Researcher: Which surface does this nanobody cover on its target, a histidine phosphatase family protein?

The target sequence is MRLILVRHGETEENVAEIIQGQIHGRLTKRGLEQVRKLALRLKDEEIDVIFSSDLLRAKITALEIAKYHKQTPLYYSADFRERSYGVFEGKPVRYYLKVREAKGGSRESFVPEGGESFVQVMERANKVLNKIFKDYKGRCVLVVAHGGFNKALLGVLLKLPPSEAINLEQANACINIIQVADNAQHKVHVINSIEHL

The starting nanobody is EVQLVESGGGLVQPGGSLRLSCTASGMTLKDYIMGWYRQAPGNQRELAATINNGGSTNYADSVKGRFTISRDKNTVYLQMNSLKPEDTAVYYCHLELLLSSTLSPAYWGQGTQVTVSS

The two are predicted to dock like this:
Amino acid sequence: MRLILVRHGETEENVAEIIQGQIHGRLTKRGLEQVRKLALRLKDEEIDVIFSSDLLRAKITALEIAKYHKQTPLYYSADFRERSYGVFEGKPVRYYLKVREAKGGSRESFVPEGGESFVQVMERANKVLNKIFKDYKGRCVLVVAHGGFNKALLGVLLKLPPSEAINLEQANACINIIQVADNAQHKVHVINSIEHL
Amino acid sequence: EVQLVESGGGLVQPGGSLRLSCTASGMTLKDYIMGWYRQAPGNQRELAATINNGGSTNYADSVKGRFTISRDKNTVYLQMNSLKPEDTAVYYCHLELLLSSTLSPAYWGQGTQVTVSS
């Protein structure tokens, strides 16, 4: 399976350093331009199916791509959502970091009240990867998702421990391309590419 | 095979009204979200209004009080009143099927142009 994994364009919450998690965000003007360039970069790819997070910022990104792939099936799923930050959603990143540091423990295992840890996002990402691979072996699959989710999925594919996976970089509107194989000998073609921007 | 058929776009003066309709054919709808997104020139496609199978509605802040979404079986209507030049956009019908699986198939109409100018 050829996996094309992308992150949504820049949001107002990204610029304001506000935790979005699973609340809906709004693309900036720059985010819209990023999404247009992303869609043009992918217009000539032979994509058999598009999966997107059901969060609005991902839906908007997927829709821009899909206008060049009019015959390609499009699905939304909560399985591709960003990490839930629970009670910290809508709060400044700085406030979240202060509370997390005060509680101690590892960054990747911290569970926000009403949310999920990064480790739990990796478990969710692994489960959805196995489902997609089973159904789309030998196909090209586009996934439109989020920074934290993409790090988690890449960590699963690269067999990284959660402590390393959480530190991967995923720029807004970046592209990752991986050949996913049965024997888990995945071939990475590109990670976190922004050459189209 | 699900198909969305849109109608009701056009040219109107500021303060005028238009009614969009969108009919989903090819299946009986059970659990769904249906409505319109709009895209002005140089802007992103944004939510305008949606309605689910239970009658719950959602509106963008920019259209609240002026637009009313309603449904009758497989047809969804958008009554657009007190239209402003800022409402000028292509309006795309959107359908999301809420199946028992975790995957929700999504469908789009071809778009209908709404132009508000004096």
């Amino acid at each position: 399976m050829r996996l094309i994994l992308v992150r949504h364009g820049e949001t107002e919450e990204n610029v304001a350093e506000i935790i979005q998690g699973q609340i809906h965000g709004r693309l900036t003007k720059r985010g819209l331009e990023q999404v247009r360039k992303l869609a043009l970069r992918l217009k000539d790819e032979e994509i058999d199916v598009i999966f997107s997070s059901d969060l609005l910022r991902a839906k908007i990104t997927a829709l821009e791509i899909a206008k060049y792939h009019k015959q390609t099936p499009l699905y939304y799923s909560a399985d591709f959502r960003e990490r839930s930050y629970g009670v910290f959603e809508g709060k400044p990143v700085r406030y979240y970091l202060k509370v997390r540091e005060a509680k101690g423990g590892s960054r990747e295992s911290f569970v926000p009240e009403g949310g999920e840890s990064f480790v739990q996002v990796m478990e969710r990402a692994n489960k959805v990867l196995n489902k997609i691979f089973k159904d789309y072996k030998g196909r090209c699959v586009l996934v439109v998702a989020h920074g934290g989710f993409n790090k988690a999925l890449l960590g699963v594919l690269l067999k990284l421990p959660p402590s390393e996976a959480i530190n991967l970089e995923q720029a807004n509107a970046c592209i990752n391309i991986i050949q996913v194989a049965d024997n888990a000998q995945h071939k990475v073609h590109v990670i976190n590419s922004i050459e189209h921007l | 095979e699900v198909q969305l058929v849109e109608s009701g776009g056009g040219l109107v003066q500021p303060g005028g009204s238009l009614r969009l309709s969108c009919t989903a054919s090819g299946m009986t709808l059970k659990d769904y979200i249906m409505g319109w997104y709009r895209q002005a020139p140089g802007n992103q496609r944004e939510l305008a209004a949606t309605i689910n199978n239970g009658g719950s509605t959602n509106y963008a802040d920019s259209v609240k009080g002026r637009f009313t979404i309603s449904r009758d079986k497989n047809t969804v209507y958008l009554q657009m009143n007190s239209l402003k030049p800022e409402d000028t956009a292509v309006y795309y019908c959107h359908l999301e099927l809420l199946l028992s699986s975790t995957l929700s198939p999504a469908y789009w109409g071809q778009g209908t142009q709404v132009t508000v100018s004096s």

Modeller: It covers an exposed strand and the neighbouring helices. The binder's CDR3 loop runs along target residues Leu74 to Ser77, pairing backbone to backbone, while its framework rests against the target's Leu27, Leu32, Leu56 and Leu63. Numbering is sequential along each chain, with no antibody scheme. All structures and binding effects here, however plausible, are computed rather than measured.

Researcher: What does mutating the binder's Ser104 to Leu, in CDR3, do?

Modeller: The predicted effect is negative. Ser104 lies against target Tyr76 and shares a backbone hydrogen bond with it. Leucine could form that bond too, yet the variant has no reliable pose, so its bulk may disturb the pairing.

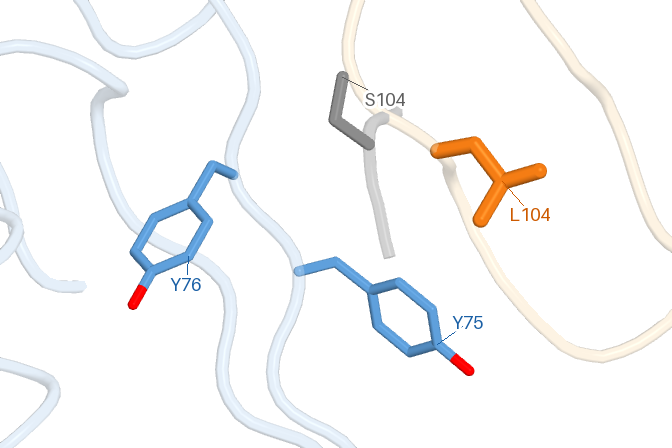
Ser104 to Leu near target Tyr75 and Tyr76, with the old side chain gray, the new one orange and target residues blue. Each close-up shows one of several predicted models, with close polar atoms joined by dashes; the description keeps to bonds found in a majority of the models.

Researcher: And Glu96 to Phe, in the same loop?

Modeller: It is predicted to impair binding. Glu96 forms a salt bridge with target Lys59 and touches Tyr76. A phenyl ring cannot replace that charge pair, and the binder's placement becomes uncertain.

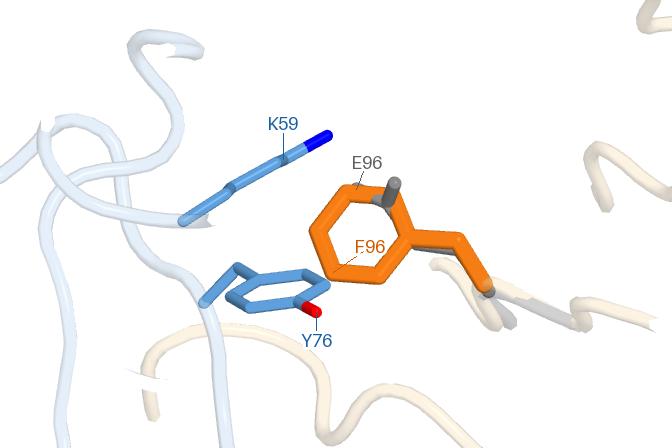
Glu96 to Phe, overlaid on the parent's pose, with target Lys59 and Tyr76.

Researcher: What about Leu103 to Trp, also in CDR3?

Modeller: Predicted affinity rises, and this variant becomes the parent. Leucine touches only target Phe51 and Tyr75, whereas tryptophan also reaches Ser77, Phe80, Lys131 and Ile132. Its broad ring appears to fill a largely hydrophobic pocket between strand and helices. Binder Gln44 also picks up target Ile60.

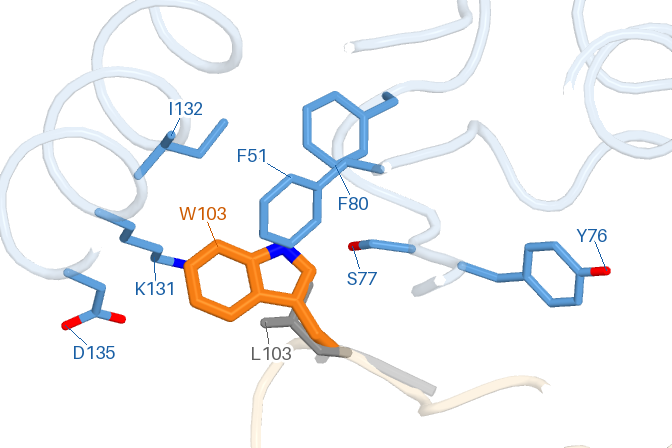
Leu103 to Trp among target residues including Phe51, Phe80, Lys131 and Ile132.

Researcher: How do Pro105 to Thr and Ala106 to Ile fare together?

Modeller: They come out far behind in the prediction. In the parent, Pro105 rests on target Tyr75, while Ala106 pairs with the backbone of target Leu74 and touches Tyr76. The variant yields no dependable structure, and neither mutation can be blamed alone.

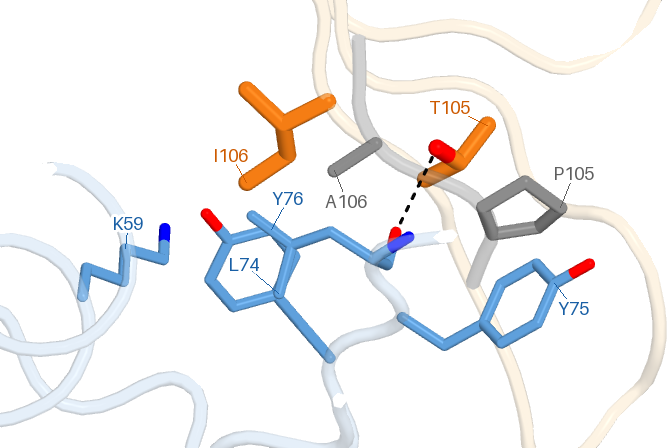
Pro105 to Thr and Ala106 to Ile beside target Lys59 and Leu74 to Tyr76.

Researcher: What happens with Glu96 to Tyr?

Modeller: Predicted affinity falls sharply, with no settled pose. Tyrosine can form hydrogen bonds, but its neutral hydroxyl is probably a poor substitute for a carboxylate facing target Lys59.

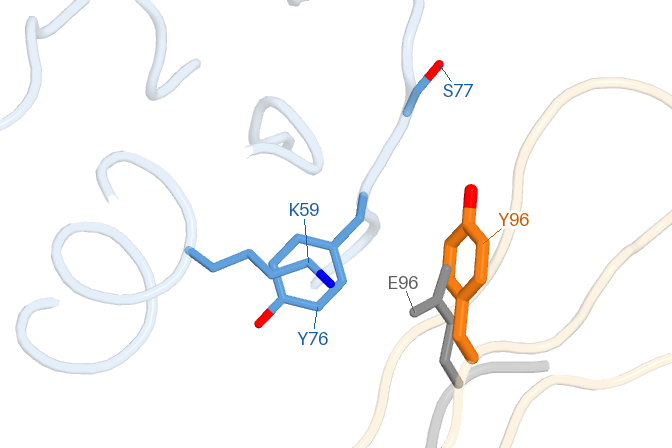
Glu96 to Tyr with target Lys59, Tyr76 and Ser77.

Researcher: And Ala106 to Val?

Modeller: That variant is far inferior by the score and cannot be placed reliably. Alanine's methyl sits against target Leu74 and Tyr76, just where the backbones pair. A branched side chain may hold the strands apart.

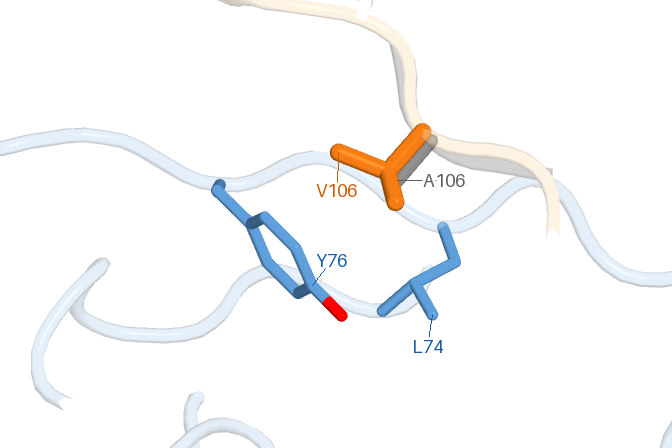
Ala106 to Val beside target Leu74 and Tyr76.

Researcher: How does Glu96 to Met compare with the parent?

Modeller: The predicted effect is strongly negative, and the pose is again unresolved. Flexible methionine loses out as both rings do, suggesting that the shared problem is the missing salt bridge to target Lys59.

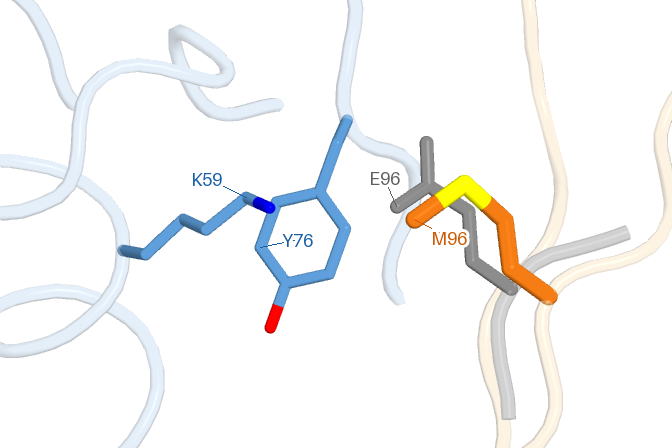
Glu96 to Met with target Lys59 and Tyr76.

Researcher: What does Trp103 to Met do?

Modeller: Predicted affinity is about unchanged, so tryptophan stays. Methionine keeps target Phe51, Tyr75, Ser77 and Phe80 but gives up Lys131 and Ile132, while binder Thr102 gains a hydrogen bond to target Asp79. A long hydrophobic chain apparently serves this pocket too.

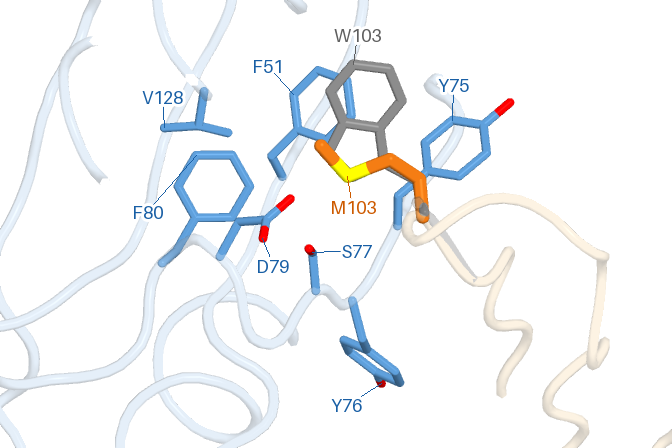
Trp103 to Met among target residues including Phe51, Tyr75 and Phe80.

Researcher: And Ser104 to Pro combined with Pro105 to Tyr?

Modeller: The pair is predicted to impair binding greatly, leaving no trustworthy pose. Proline lacks an amide hydrogen and restricts the backbone, which could break the pairing with target Tyr76. The new tyrosine, replacing a contact with target Tyr75, may also contribute.

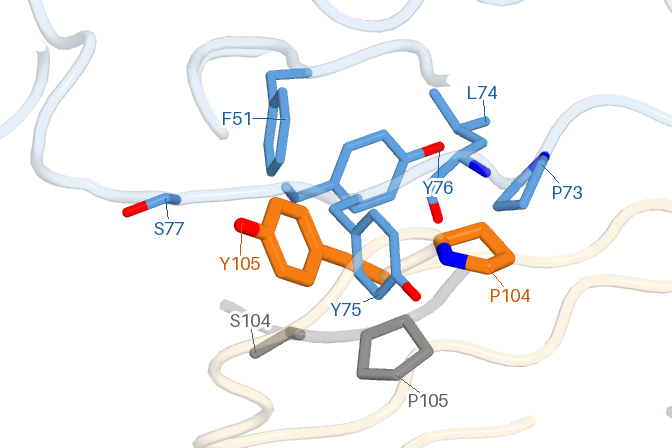
Ser104 to Pro and Pro105 to Tyr, overlaid on the parent's pose, with target Phe51 and Pro73 to Ser77.

Researcher: What about Thr102 to Asp, in CDR3?

Modeller: It comes out level in the prediction and is not kept. The backbone hydrogen bond to target Ser77 survives. Aspartate adds a salt bridge with target Lys131 but sits near the like charge of Asp79, so attraction and repulsion may cancel.

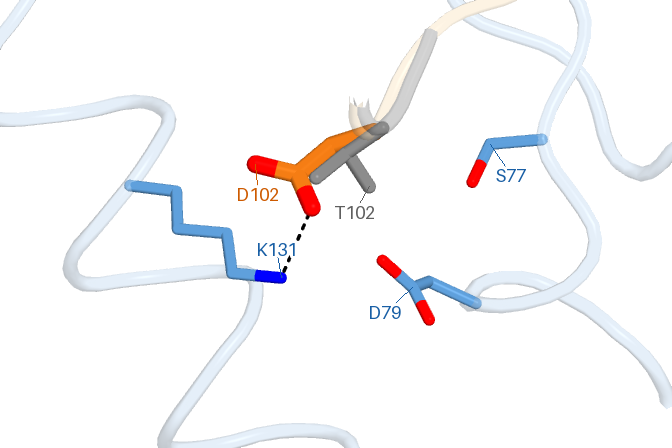
Thr102 to Asp with target Ser77, Asp79 and Lys131.

Researcher: How does Pro105 to Arg fare?

Modeller: Predicted affinity rises sharply, making this the parent. Arginine keeps target Tyr75 and adds Pro73, without forming a salt bridge. Binder Leu99 now meets Tyr75 too, and Thr102 gains packing and a backbone hydrogen bond with target Ala78, although Trp103 loses target Ile132. Replacing proline may let the loop settle better along the strand.

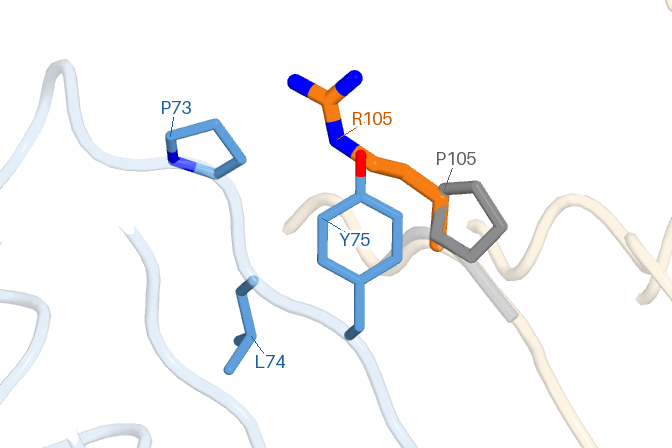
Pro105 to Arg beside target Pro73, Leu74 and Tyr75.

Researcher: And Asn53 to Ser, over in CDR2?

Modeller: The predicted effect is neutral, and the parent stands. Neither residue makes lasting contact with the target.

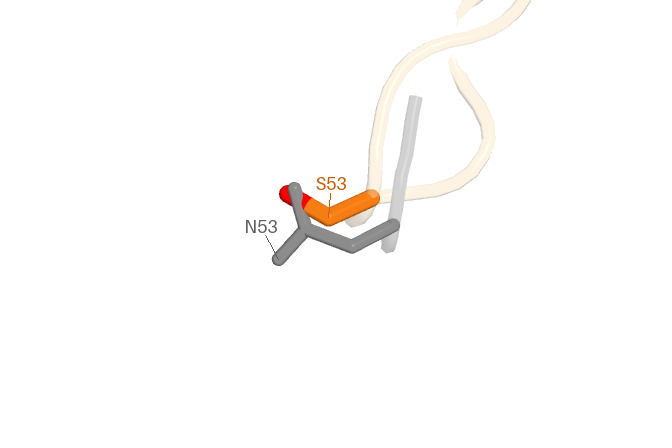
Asn53 to Ser, with no target residue near enough to draw.

Researcher: What do Ser104 to Met and Arg105 to Gln do together?

Modeller: They come out behind in the prediction. Methionine keeps the backbone bond to target Tyr76 and leans on that residue, while glutamine holds target Tyr75 but loses Pro73. Either the added bulk or the lost contact could matter, and this variant cannot separate them.

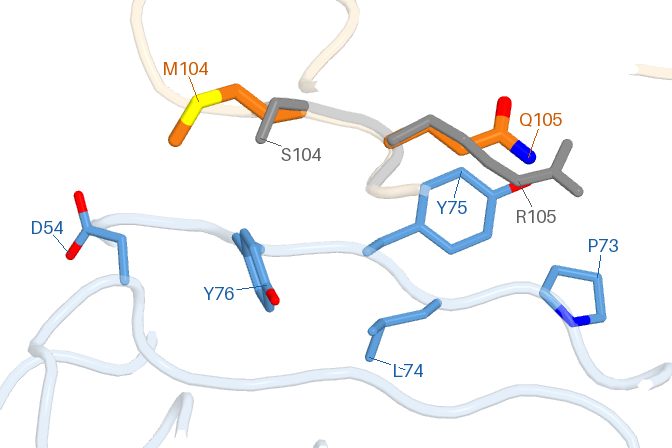
Ser104 to Met and Arg105 to Gln with target Asp54 and Pro73 to Tyr76.

Researcher: What about Asn53 to Ser with His94 to Val, at the base of CDR3?

Modeller: This variant is superior by the score, and both mutations carry forward. Since Ser53 alone makes little difference, Val94 is the likelier cause. The contacts do not explain the gain: histidine touches target Tyr76, whereas valine has no persistent partner on the target.

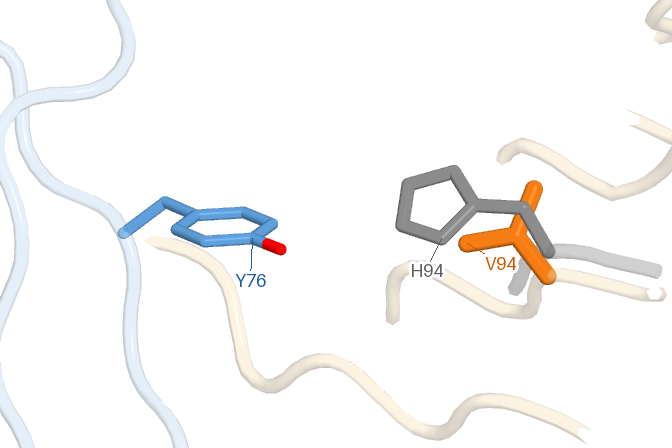
His94 to Val near target Tyr76.

Researcher: And Arg105 to Leu?

Modeller: Predicted affinity holds about steady, so arginine remains. Leucine retains target Tyr75 without reaching Pro73, which suggests that neither that extra contact nor the positive charge is essential.

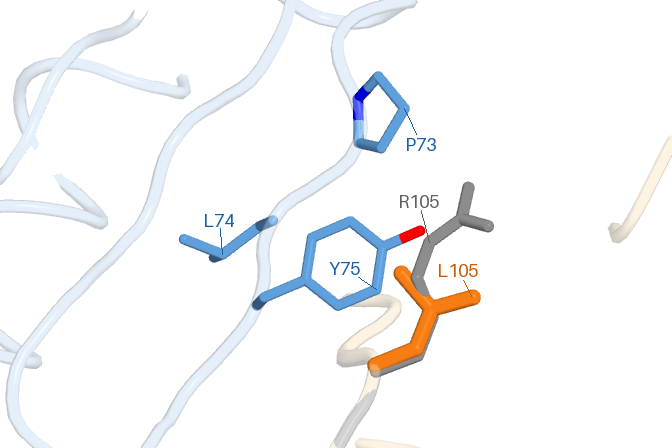
Arg105 to Leu beside target Pro73, Leu74 and Tyr75.

Researcher: What does Trp103 to Ala do?

Modeller: It is predicted to impair binding. In this parent, tryptophan nestles among target Phe51, Tyr75, Phe80, Val128 and Lys131, with hydrogen bonds to Ser77 and Asp79. Alanine only grazes Tyr76 and Ser77, presumably leaving the pocket empty, and binder Thr102 loses its backbone bond to target Ser77.

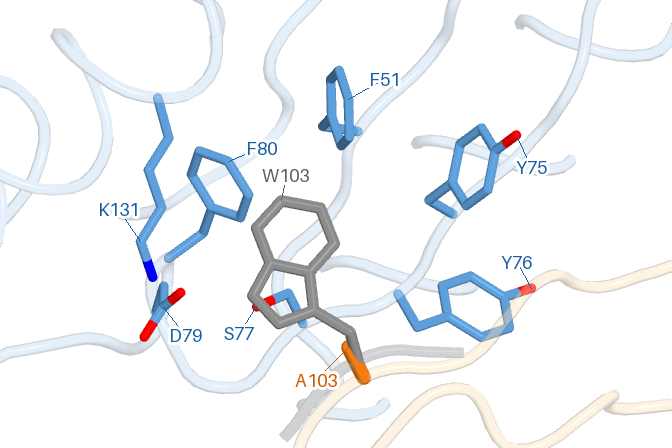
Trp103 to Ala among target residues including Phe51, Tyr75, Phe80 and Lys131.

Researcher: How about Trp103 to Phe with Ser104 to Gly?

Modeller: Predicted affinity falls steeply, and no convincing pose emerges. The smaller ring may fill the pocket less well, and glycine may loosen the backbone that pairs with target Tyr76, but their separate effects are unknown.

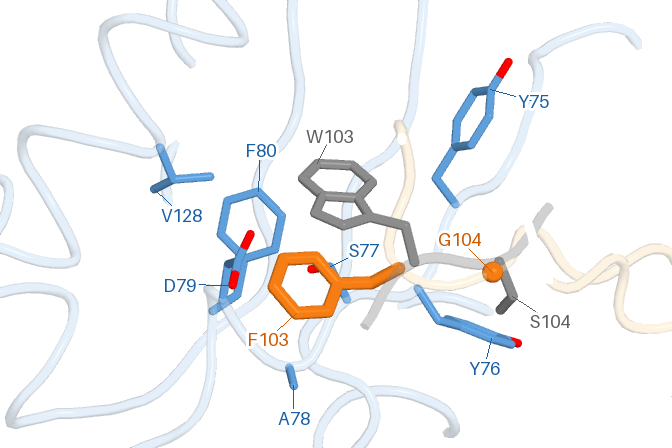
Trp103 to Phe and Ser104 to Gly, overlaid on the parent's pose, with target Tyr75 to Phe80 and Val128.

Researcher: Which design is best overall?

Modeller: The one carrying Asn53 to Ser, His94 to Val, Leu103 to Trp and Pro105 to Arg. It comes out far ahead of the start in the prediction, with a confidently modelled interface.

Its sequence is EVQLVESGGGLVQPGGSLRLSCTASGMTLKDYIMGWYRQAPGNQRELAATINSGGSTNYADSVKGRFTISRDKNTVYLQMNSLKPEDTAVYYCVLELLLSSTWSRAYWGQGTQVTVSS

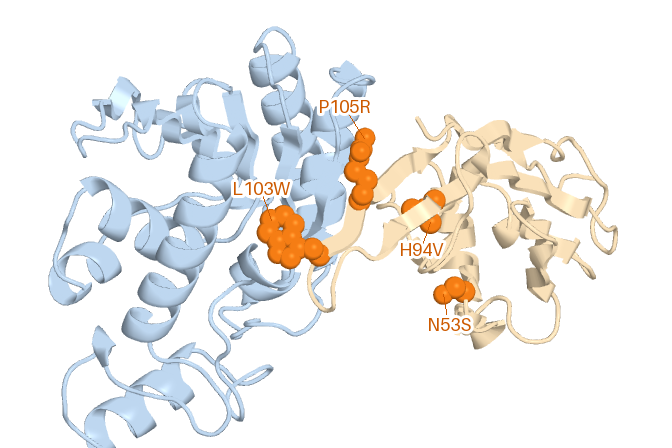
The final complex, with the target pale blue, the binder pale orange and side chains that differ from the start as orange spheres.

Researcher: So what does this target want from a binder?

Modeller: The predictions favor a CDR3 that pairs with the exposed strand, using the backbones of binder residues 102, 104 and 106 against target Ala78, Tyr76 and Leu74. They favor a large hydrophobic side chain at binder position 103, tryptophan or methionine, and glutamate at 96 opposite target Lys59. At binder position 105, arginine is preferred to proline and leucine does about as well, while valine seems preferable to histidine at 94.

The framework completes the modelled interface: binder Gln44 bonds to the backbone of target Leu27, Glu46 forms a salt bridge with target Arg26, and Arg45 and Trp108 cover target Leu63.

On the binder, the predictions argue against removing the charge at 96, shrinking 103 to alanine or putting a branched residue at 106. They also favor keeping serine at 104, though only leucine is examined there on its own.